# Stepwise changes to a nanobody directed at PMI1

The target is PLASTID MOVEMENT IMPAIRED 1 (PMI1) from *Arabidopsis thaliana*.

Target sequence: LVRIGMQKLSCLLSVEVVAAQNLPASMNGLRLGVCVRKKETKDGAVQTMPCRVSQGSADFEETLFIKCHVYYSPANGKGSPAKFEARPFLFYLFAVDAKELEFGRHVVDLSELIQESVEKMNYEGARVRQWDMNWGLSGKAKGGELALKLGFQI

Starting nanobody, numbered sequentially along the chain: EVQLVESGGGLVQPGGSLRLSCAASGFTFSSEYWIGWVRRAPGKGEELVARISGSGDSTSYADSVKGRFTISADISKNTAYLQMNSLRVEDTAVYYCARDYSELWDFDYWGQGTLVTVSS

Structure prediction before any mutation:
Amino acid sequence: LVRIGMQKLSCLLSVEVVAAQNLPASMNGLRLGVCVRKKETKDGAVQTMPCRVSQGSADFEETLFIKCHVYYSPANGKGSPAKFEARPFLFYLFAVDAKELEFGRHVVDLSELIQESVEKMNYEGARVRQWDMNWGLSGKAKGGELALKLGFQI
Amino acid sequence: EVQLVESGGGLVQPGGSLRLSCAASGFTFSSEYWIGWVRRAPGKGEELVARISGSGDSTSYADSVKGRFTISADISKNTAYLQMNSLRVEDTAVYYCARDYSELWDFDYWGQGTLVTVSS
Repeated sequence: LVRIGMQKLSCLLSVEVVAAQNLPASMNGLRLGVCVRKKETKDGAVQTMPCRVSQGSADFEETLFIKCHVYYSPANGKGSPAKFEARPFLFYLFAVDAKELEFGRHVVDLSELIQESVEKMNYEGARVRQWDMNWGLSGKAKGGELALKLGFQI
Repeated sequence: EVQLVESGGGLVQPGGSLRLSCAASGFTFSSEYWIGWVRRAPGKGEELVARISGSGDSTSYADSVKGRFTISADISKNTAYLQMNSLRVEDTAVYYCARDYSELWDFDYWGQGTLVTVSS
């Protein structure tokens, strides 16, 4: 049992998928989706509804919620801060009707977001639980961007 | 044969609540399917409202309803629900329950629809 002595934190990862933008004209008419899944176990994949590219943009305006757990060792009050086990998620844009196309992949570790939120509260008194992401795309979508807002709830 | 039967629509005032039900038969909820609520307002195309995985572990909402609507499933009753709170006039539409087969992101089976009218 690899997590002996750790506590289990139940989390809800929120992924607001705003838009894919500045896409080349060659992509107009394609149906795009955004997939989010656990990187390590390859299970729990969640995808947006397909969104058709029009004038270089696919405006998803959809929020995904994914139940997950993050294990951690609590702070001990002797200067040892809480330590959170890695919980990486894989994000990628895909074309529904042309799954062979690749537009780049991005990894976000939920444990790092939680750690940042804890640190901001401890040192600045600021509650930070949302992160705006604007990721450059590659492949056929080179020059474009994927706009997301990531968050979590406990 | 696969069937989806919606119920729970009606007339409600702005700020009110309704709960829609979608009883499924001919298949069992599983991780292979998503069950969704799609709405069609007069003069408008289809809008995805909310979707839940057959396992119940993942959900998705249009940002226009996020925080007001909650989708859920009772696997033992093979039924999905849409709890609609803080209703607005713009939520007026026919609401369809549909099965979302993830390979093609096409809904392959649809219910008959249930009318929700939000009016003062």

All structures and changes in binding described here are predictions, not measurements.

## Step 1: S58M/E103D/W105S

Predicted binding to the target under S58M/E103D/W105S stays as poor as before. Neither nanobody settles into a reliable position on PMI1, so there are no contacts to compare. The starting design remains the parent, on which the next changes are made.

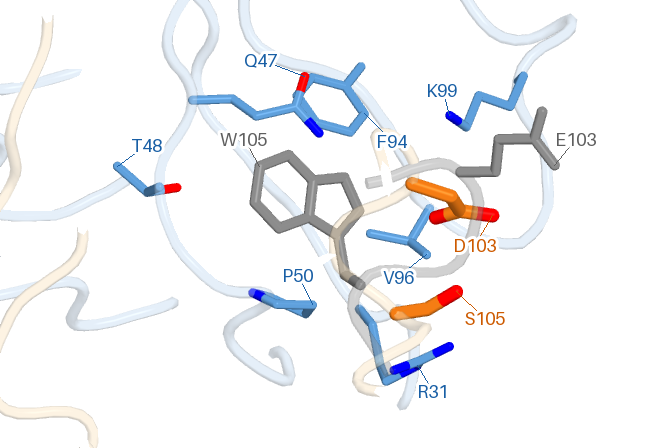
W105S and E103D near target Gln47, Pro50 and Phe94, with old side chains gray, new ones orange and target residues blue. These views use one predicted model apiece and draw its polar contacts as dashes; only those that persist from model to model count as bonds in the text.

## Step 2: Y101S/S102E/E103G/W105Y

Relative to the parent, Y101S/S102E/E103G/W105Y is predicted to favor complex formation. A defined interface appears, in which Tyr105 of the binder's CDR3 loop lies along target residues Gln47 to Pro50 and hydrogen-bonds to Glu62 and the backbone of Gln47 and Met49. Binder Gly103 grazes target Gln47, while the other two new residues make no lasting contact. Tyrosine's combination of ring and hydroxyl may suit this partly polar surface, although its effect is not isolated. All four changes are kept.

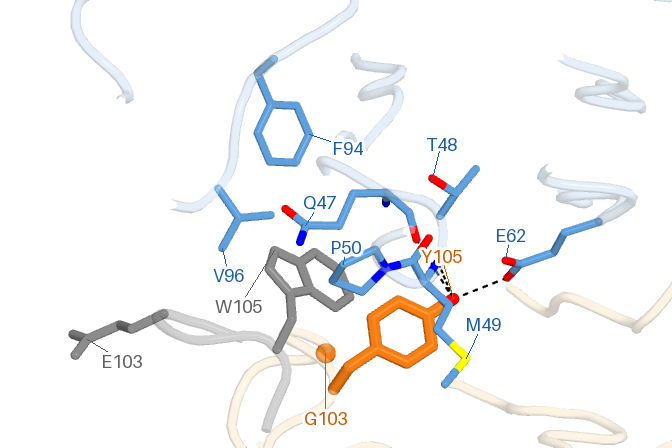
W105Y and E103G beside target Gln47, Met49, Pro50 and Glu62.

## Step 3: S101Y/E102G/G103E/D106S

Modelled binding after S101Y/E102G/G103E/D106S is better than that of the parent. Where glycine only brushed target Gln47, binder Glu103 hydrogen-bonds to it through its backbone. The other three positions lack stable target contacts before and after, so the benefit may come from the shape of CDR3. This design becomes the parent.

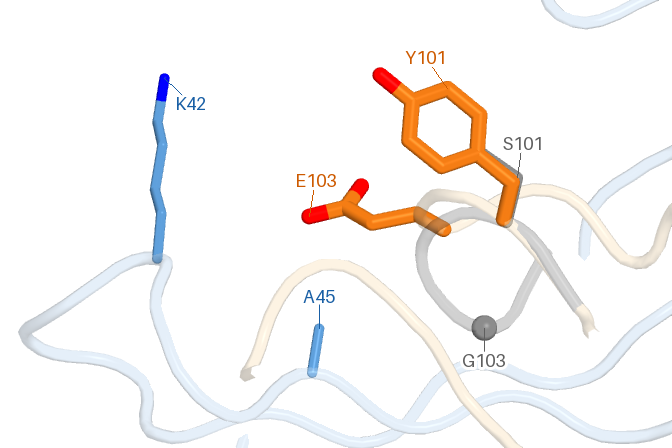
G103E and S101Y near target Lys42 and Ala45, with the old binder overlaid on the new pose.

## Step 4: Y101S/L104Y/Y105W

Y101S/L104Y/Y105W appears to have little effect on predicted binding. Binder Tyr104 rests against target Gln47, which leucine only skimmed, and Trp105 contacts target Gln47 and Pro50 where the parent's tyrosine contacts Met49 and Pro50. The larger rings seem to redistribute contact without net benefit, and the parent is retained.

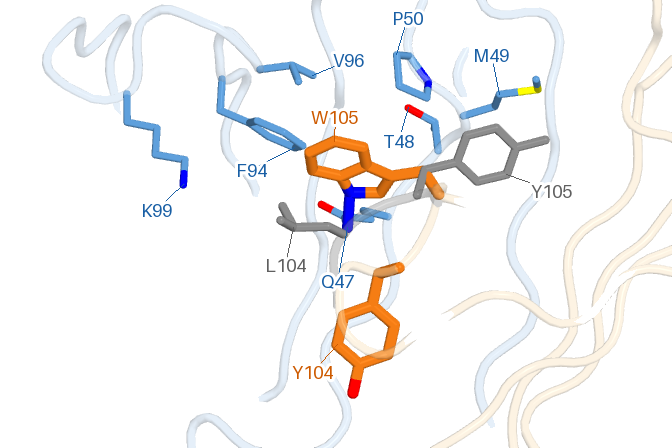
Y105W and L104Y beside target Gln47, Met49 and Pro50.

## Step 5: R51S/G56Y/D57W/Y105H

Introducing R51S/G56Y/D57W/Y105H greatly lowers the binder's predicted affinity. In the parent's CDR2, Arg51 hydrogen-bonds to the backbone of target Gln47, and Asp57 pairs backbone to backbone with target Lys67, which binder Gly56 also brushes. The variant has no reliable placement. Losing the arginine, crowding CDR2 with large rings or disturbing the packing of binder Tyr105 could each be responsible. The changes are discarded.

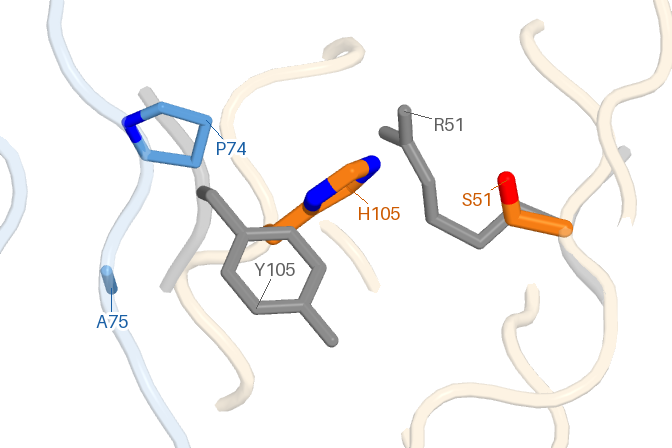
Y105H and R51S with target Pro74 and Ala75, the old binder overlaid on the new pose.

## Step 6: R51Y/D57E/S58I

Predicted binding under R51Y/D57E/S58I is severely impaired. The complex again becomes ill-defined, this time with binder Tyr105 intact, so altering CDR2 is enough to upset it. Replacement of binder Arg51 is shared with step 5 and is a plausible cause, but both steps also replace Asp57. The parent stands.

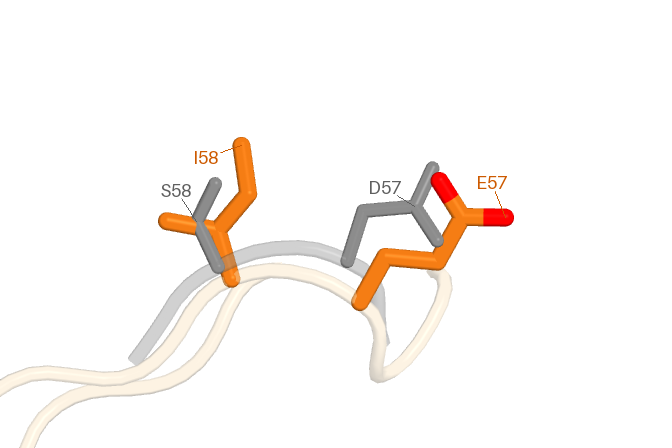
D57E and S58I, with the old binder overlaid on the new pose and no target residue close enough to draw.

## Step 7: Y101S/E103Y/L104E/Y105L

Relative to the parent, Y101S/E103Y/L104E/Y105L seems to favor complex formation in the model. Binder Leu105 gives up tyrosine's contact with target Met49, keeps Pro50 and adds Gln47 and Phe94. Binder Tyr103 trades a backbone hydrogen bond for glancing contacts, Ser101 and Glu104 have no steady partner, and Ser60 loses its packing against target Leu64. Reaching the hydrophobic ring of target Phe94 may outweigh these losses, though the contacts do not settle this. All four changes are carried forward.

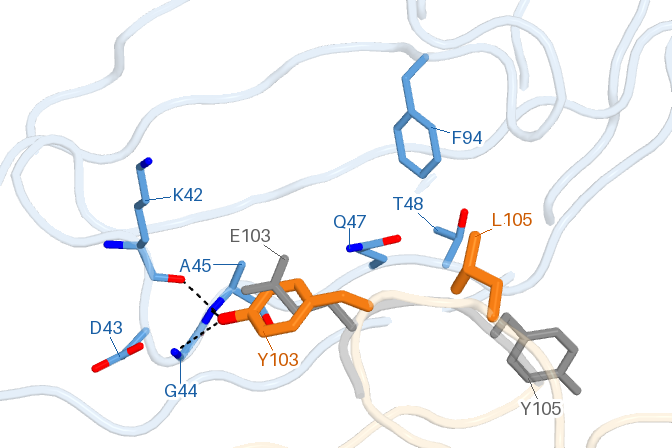
Y105L and E103Y near target Lys42, Ala45, Gln47 and Phe94.

## Step 8: R51Y/S58W

Computed binding after R51Y/S58W is far worse than that of the parent. Binder Arg51 by now forms a salt bridge with target Glu62 and lies against Met49, besides bonding to the Gln47 backbone. Tyrosine cannot supply that charge, which may explain why no dependable complex emerges, although the bulk of binder Trp58 could also interfere. Neither change is kept.

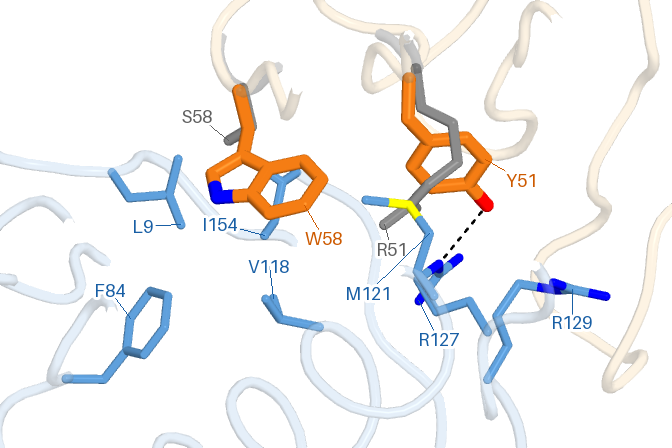
R51Y and S58W with target Phe84, Met121 and Arg127, the old binder overlaid on the new pose.

## Step 9: S101T/S106D

S101T/S106D appears to impair predicted binding severely. Neither binder serine has a stable target contact in the parent, yet the variant loses its defined placement. The contacts do not explain this result, and both serines stay.

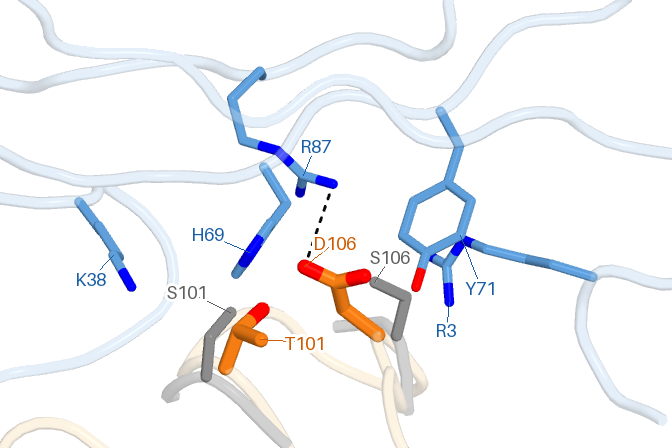
S106D and S101T with target Lys38, His69 and Tyr71, the old binder overlaid on the new pose.

## Step 10: D63N/G102P/L105Y

Introducing D63N/G102P/L105Y greatly raises the binder's expected affinity. In the parent's framework, Asp63 sits close to the like charge of target Glu16. Neutral Asn63 hydrogen-bonds to target Glu16, Glu61 and Thr63 and preserves the backbone pairing with Glu61, apparently turning repulsion into attraction.

Binder Tyr105 keeps leucine's contacts and extends to target Val96 and Lys99, hydrogen-bonding to the latter. Binder Pro102 has no steady contact here but may stiffen CDR3, and Ser60 gains packing against target Glu62 and Leu64. The three changes cannot be credited separately, and all pass to the new parent.

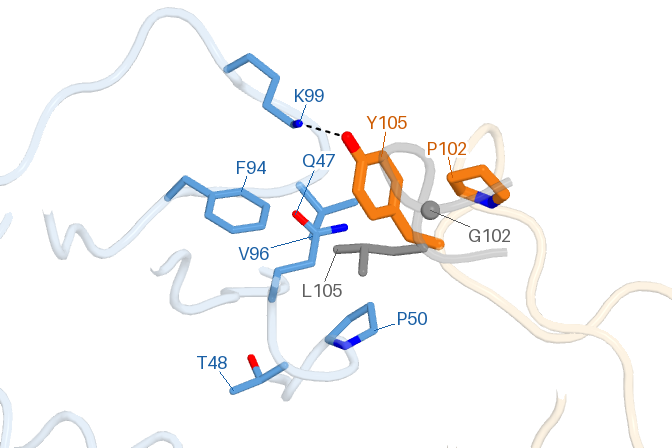
L105Y and G102P beside target Gln47, Pro50, Phe94, Val96 and Lys99.

## Step 11: S58Y/Y105W

Predicted binding under S58Y/Y105W is probably impaired. Binder Tyr58 adds target Gly44 and Ile66 to serine's contact with Val46. However, binder Trp105 loses both the packing and the hydrogen bond with target Lys99, and binder Leu48 leaves target Glu62. The missing hydroxyl at position 105 may matter, but Tyr58 could also carry a cost. The parent is unchanged.

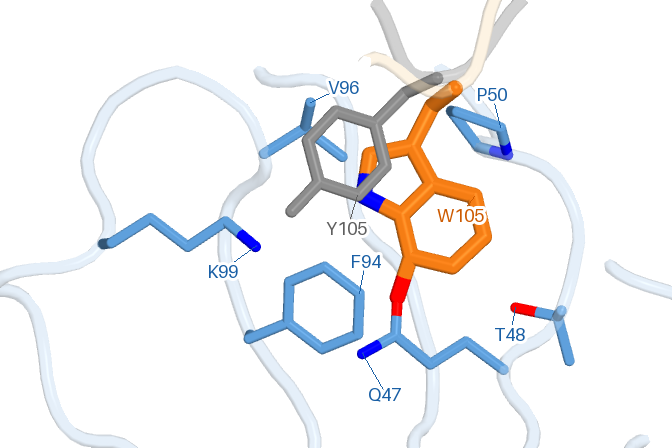
Y105W among target Gln47, Pro50, Phe94, Val96 and Lys99.

## Step 12: Y103S

Relative to the parent, Y103S is predicted to favor complex formation slightly. Neither residue at this CDR3 position holds a contact with the target, so the small gain has no direct explanation at the interface. Serine is kept.

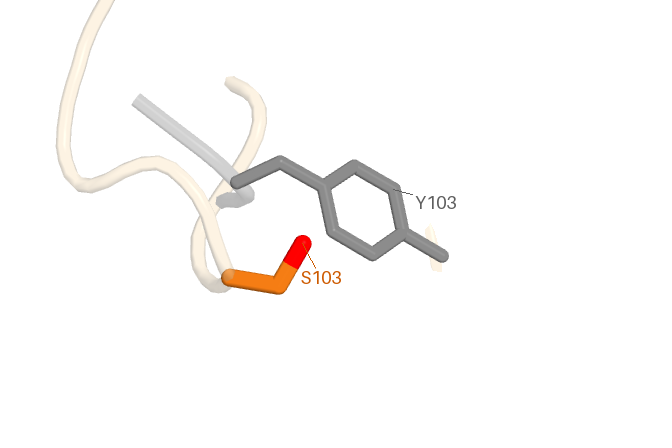
Y103S, with no target residue near enough to be shown.

## Step 13: R51H/G56E/D57V/Y105Q/S106I

Modelled binding after R51H/G56E/D57V/Y105Q/S106I is far worse than that of the parent, and no trustworthy complex remains. Histidine is shorter than binder Arg51 and mostly uncharged, making it an unlikely salt-bridge partner for target Glu62. Glutamine lacks the ring that binder Tyr105 lays against target Pro50, Phe94 and Val96. Either loss could be decisive, as could the three accompanying changes, and all five are dropped.

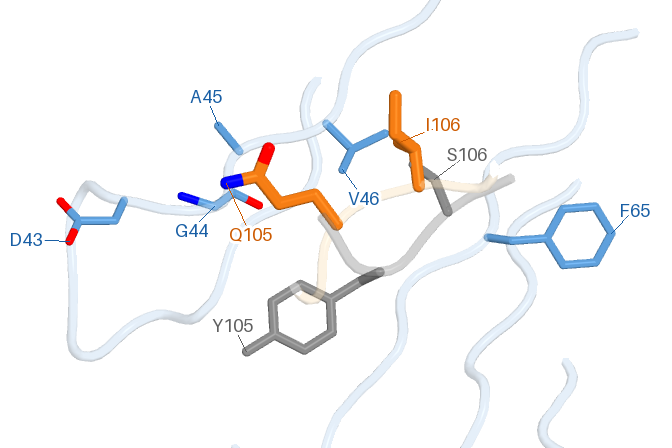
Y105Q and S106I with target Ala45, Val46 and Phe65, the old binder overlaid on the new pose.

## Step 14: E32R/S58Y/K66A

E32R/S58Y/K66A appears to impair computed binding slightly. Binder Tyr58 spreads over target Gly44, Ala45, Val46 and Ile66, and binder Asp57 gains packing against target Lys67. Shortening framework Lys66, however, removes a salt bridge to target Glu16, a hydrogen bond to Thr63 and packing against Thr63 and Phe65. Position 32 in CDR1 makes no steady contact either way. The losses may just exceed any gain, and the parent is retained.

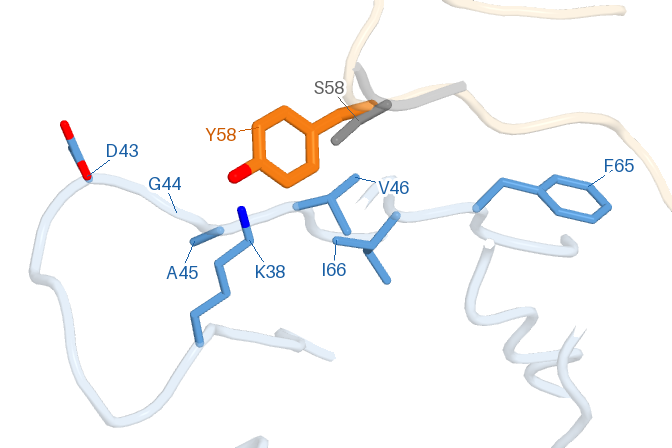
S58Y beside target Gly44, Ala45, Val46 and Ile66.

## Step 15: S58Y/S103Y

Introducing S58Y/S103Y lowers predicted affinity. Binder Tyr58 again reaches beyond target Val46 to Gly44 and Ile66, while binder Tyr103 finds no lasting partner. Because S103Y only undoes the slight gain of step 12, the clearer loss here suggests that Tyr58 brings no benefit by itself despite its wider contact. Neither change is adopted.

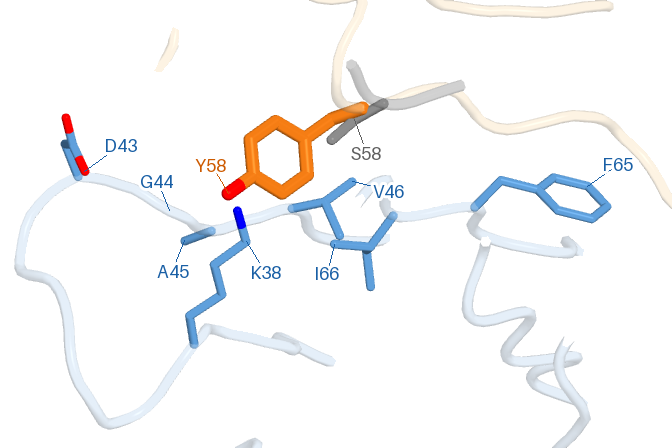
S58Y near target Gly44, Val46, Phe65 and Ile66.

## Step 16: F29I/E32N/S58Y/K66S/D100Y

Predicted binding under F29I/E32N/S58Y/K66S/D100Y is improved. Much resembles step 14: binder Tyr58 covers target Gly44 to Val46 and Ile66, binder Asp57 leans on target Lys67, and binder position 66 loses its salt bridge. The notable difference is in CDR3, where Tyr100 packs against target Met49, which aspartate hardly reached. An aromatic ring suits methionine better than a carboxylate does and may account for the gain. Binder Ser66 could also contribute, as could Ile29 and Asn32, although these two lack steady target contacts. All five changes are kept.

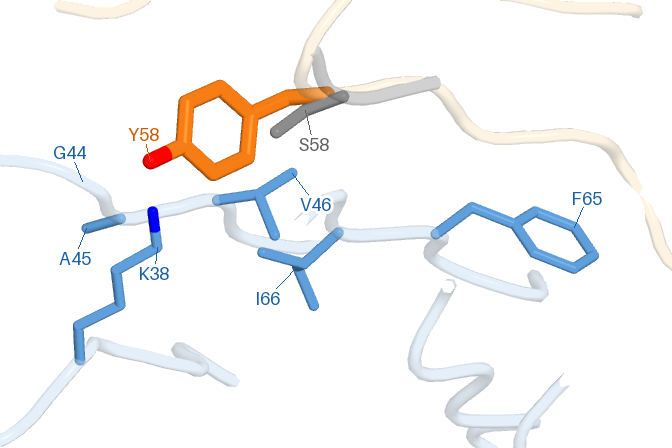
S58Y with target Lys38, Gly44, Ala45, Val46 and Ile66.

## The resulting design

Step 16 gives the best design overall, with a confidently modelled interface and far better predicted binding than the starting nanobody.

Final sequence: EVQLVESGGGLVQPGGSLRLSCAASGFTISSNYWIGWVRRAPGKGEELVARISGSGDYTSYANSVSGRFTISADISKNTAYLQMNSLRVEDTAVYYCARYSPSEYSFDYWGQGTLVTVSS

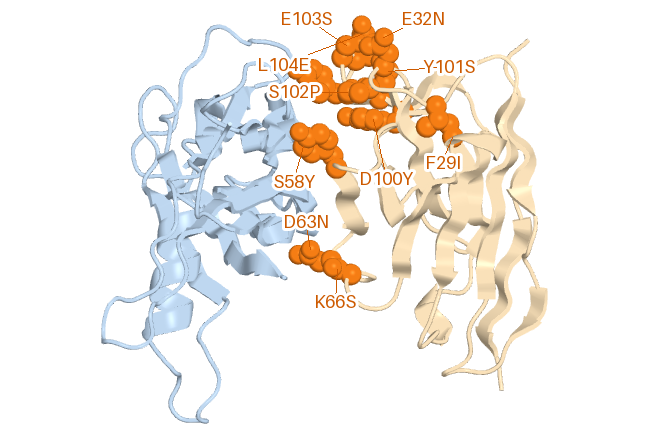
The whole final complex, with the target pale blue, the binder pale orange and side chains that differ from the start as orange spheres.

## What the predictions favor against PMI1

The favored binder pairs its backbone with a target strand: binder Asp57, Thr59, Tyr61 and Asn63 meet target Lys67, Phe65, Thr63 and Glu61, respectively. At binder position 63, a neutral hydrogen-bonding side chain appears preferable to an acid beside target Glu16.

Two further binder side chains seem to act as anchors. Arg51 supplies the length and positive charge to link target Gln47, Met49 and Glu62. Tyr105 covers target Pro50, Phe94 and Val96 while hydrogen-bonding to Lys99, although leucine and tryptophan are tolerated there in earlier designs. Around them, the predictions favor hydrophobic or aromatic cover, with binder Leu48, Tyr100 and Phe107 on target Met49 and binder Trp34 on target Val46. Serine is slightly preferred to tyrosine at binder position 103.

The predictions argue against remodelling the binder's CDR2 around Arg51, since every variant replacing it, always alongside other changes, loses its defined placement. They also disfavor S101T/S106D, a reminder that loop residues without steady contacts can matter. Finally, they give little support to adding bulk merely to widen contact: binder Tyr58 touches more of the target than serine does, yet belongs to an improved design in only one combination.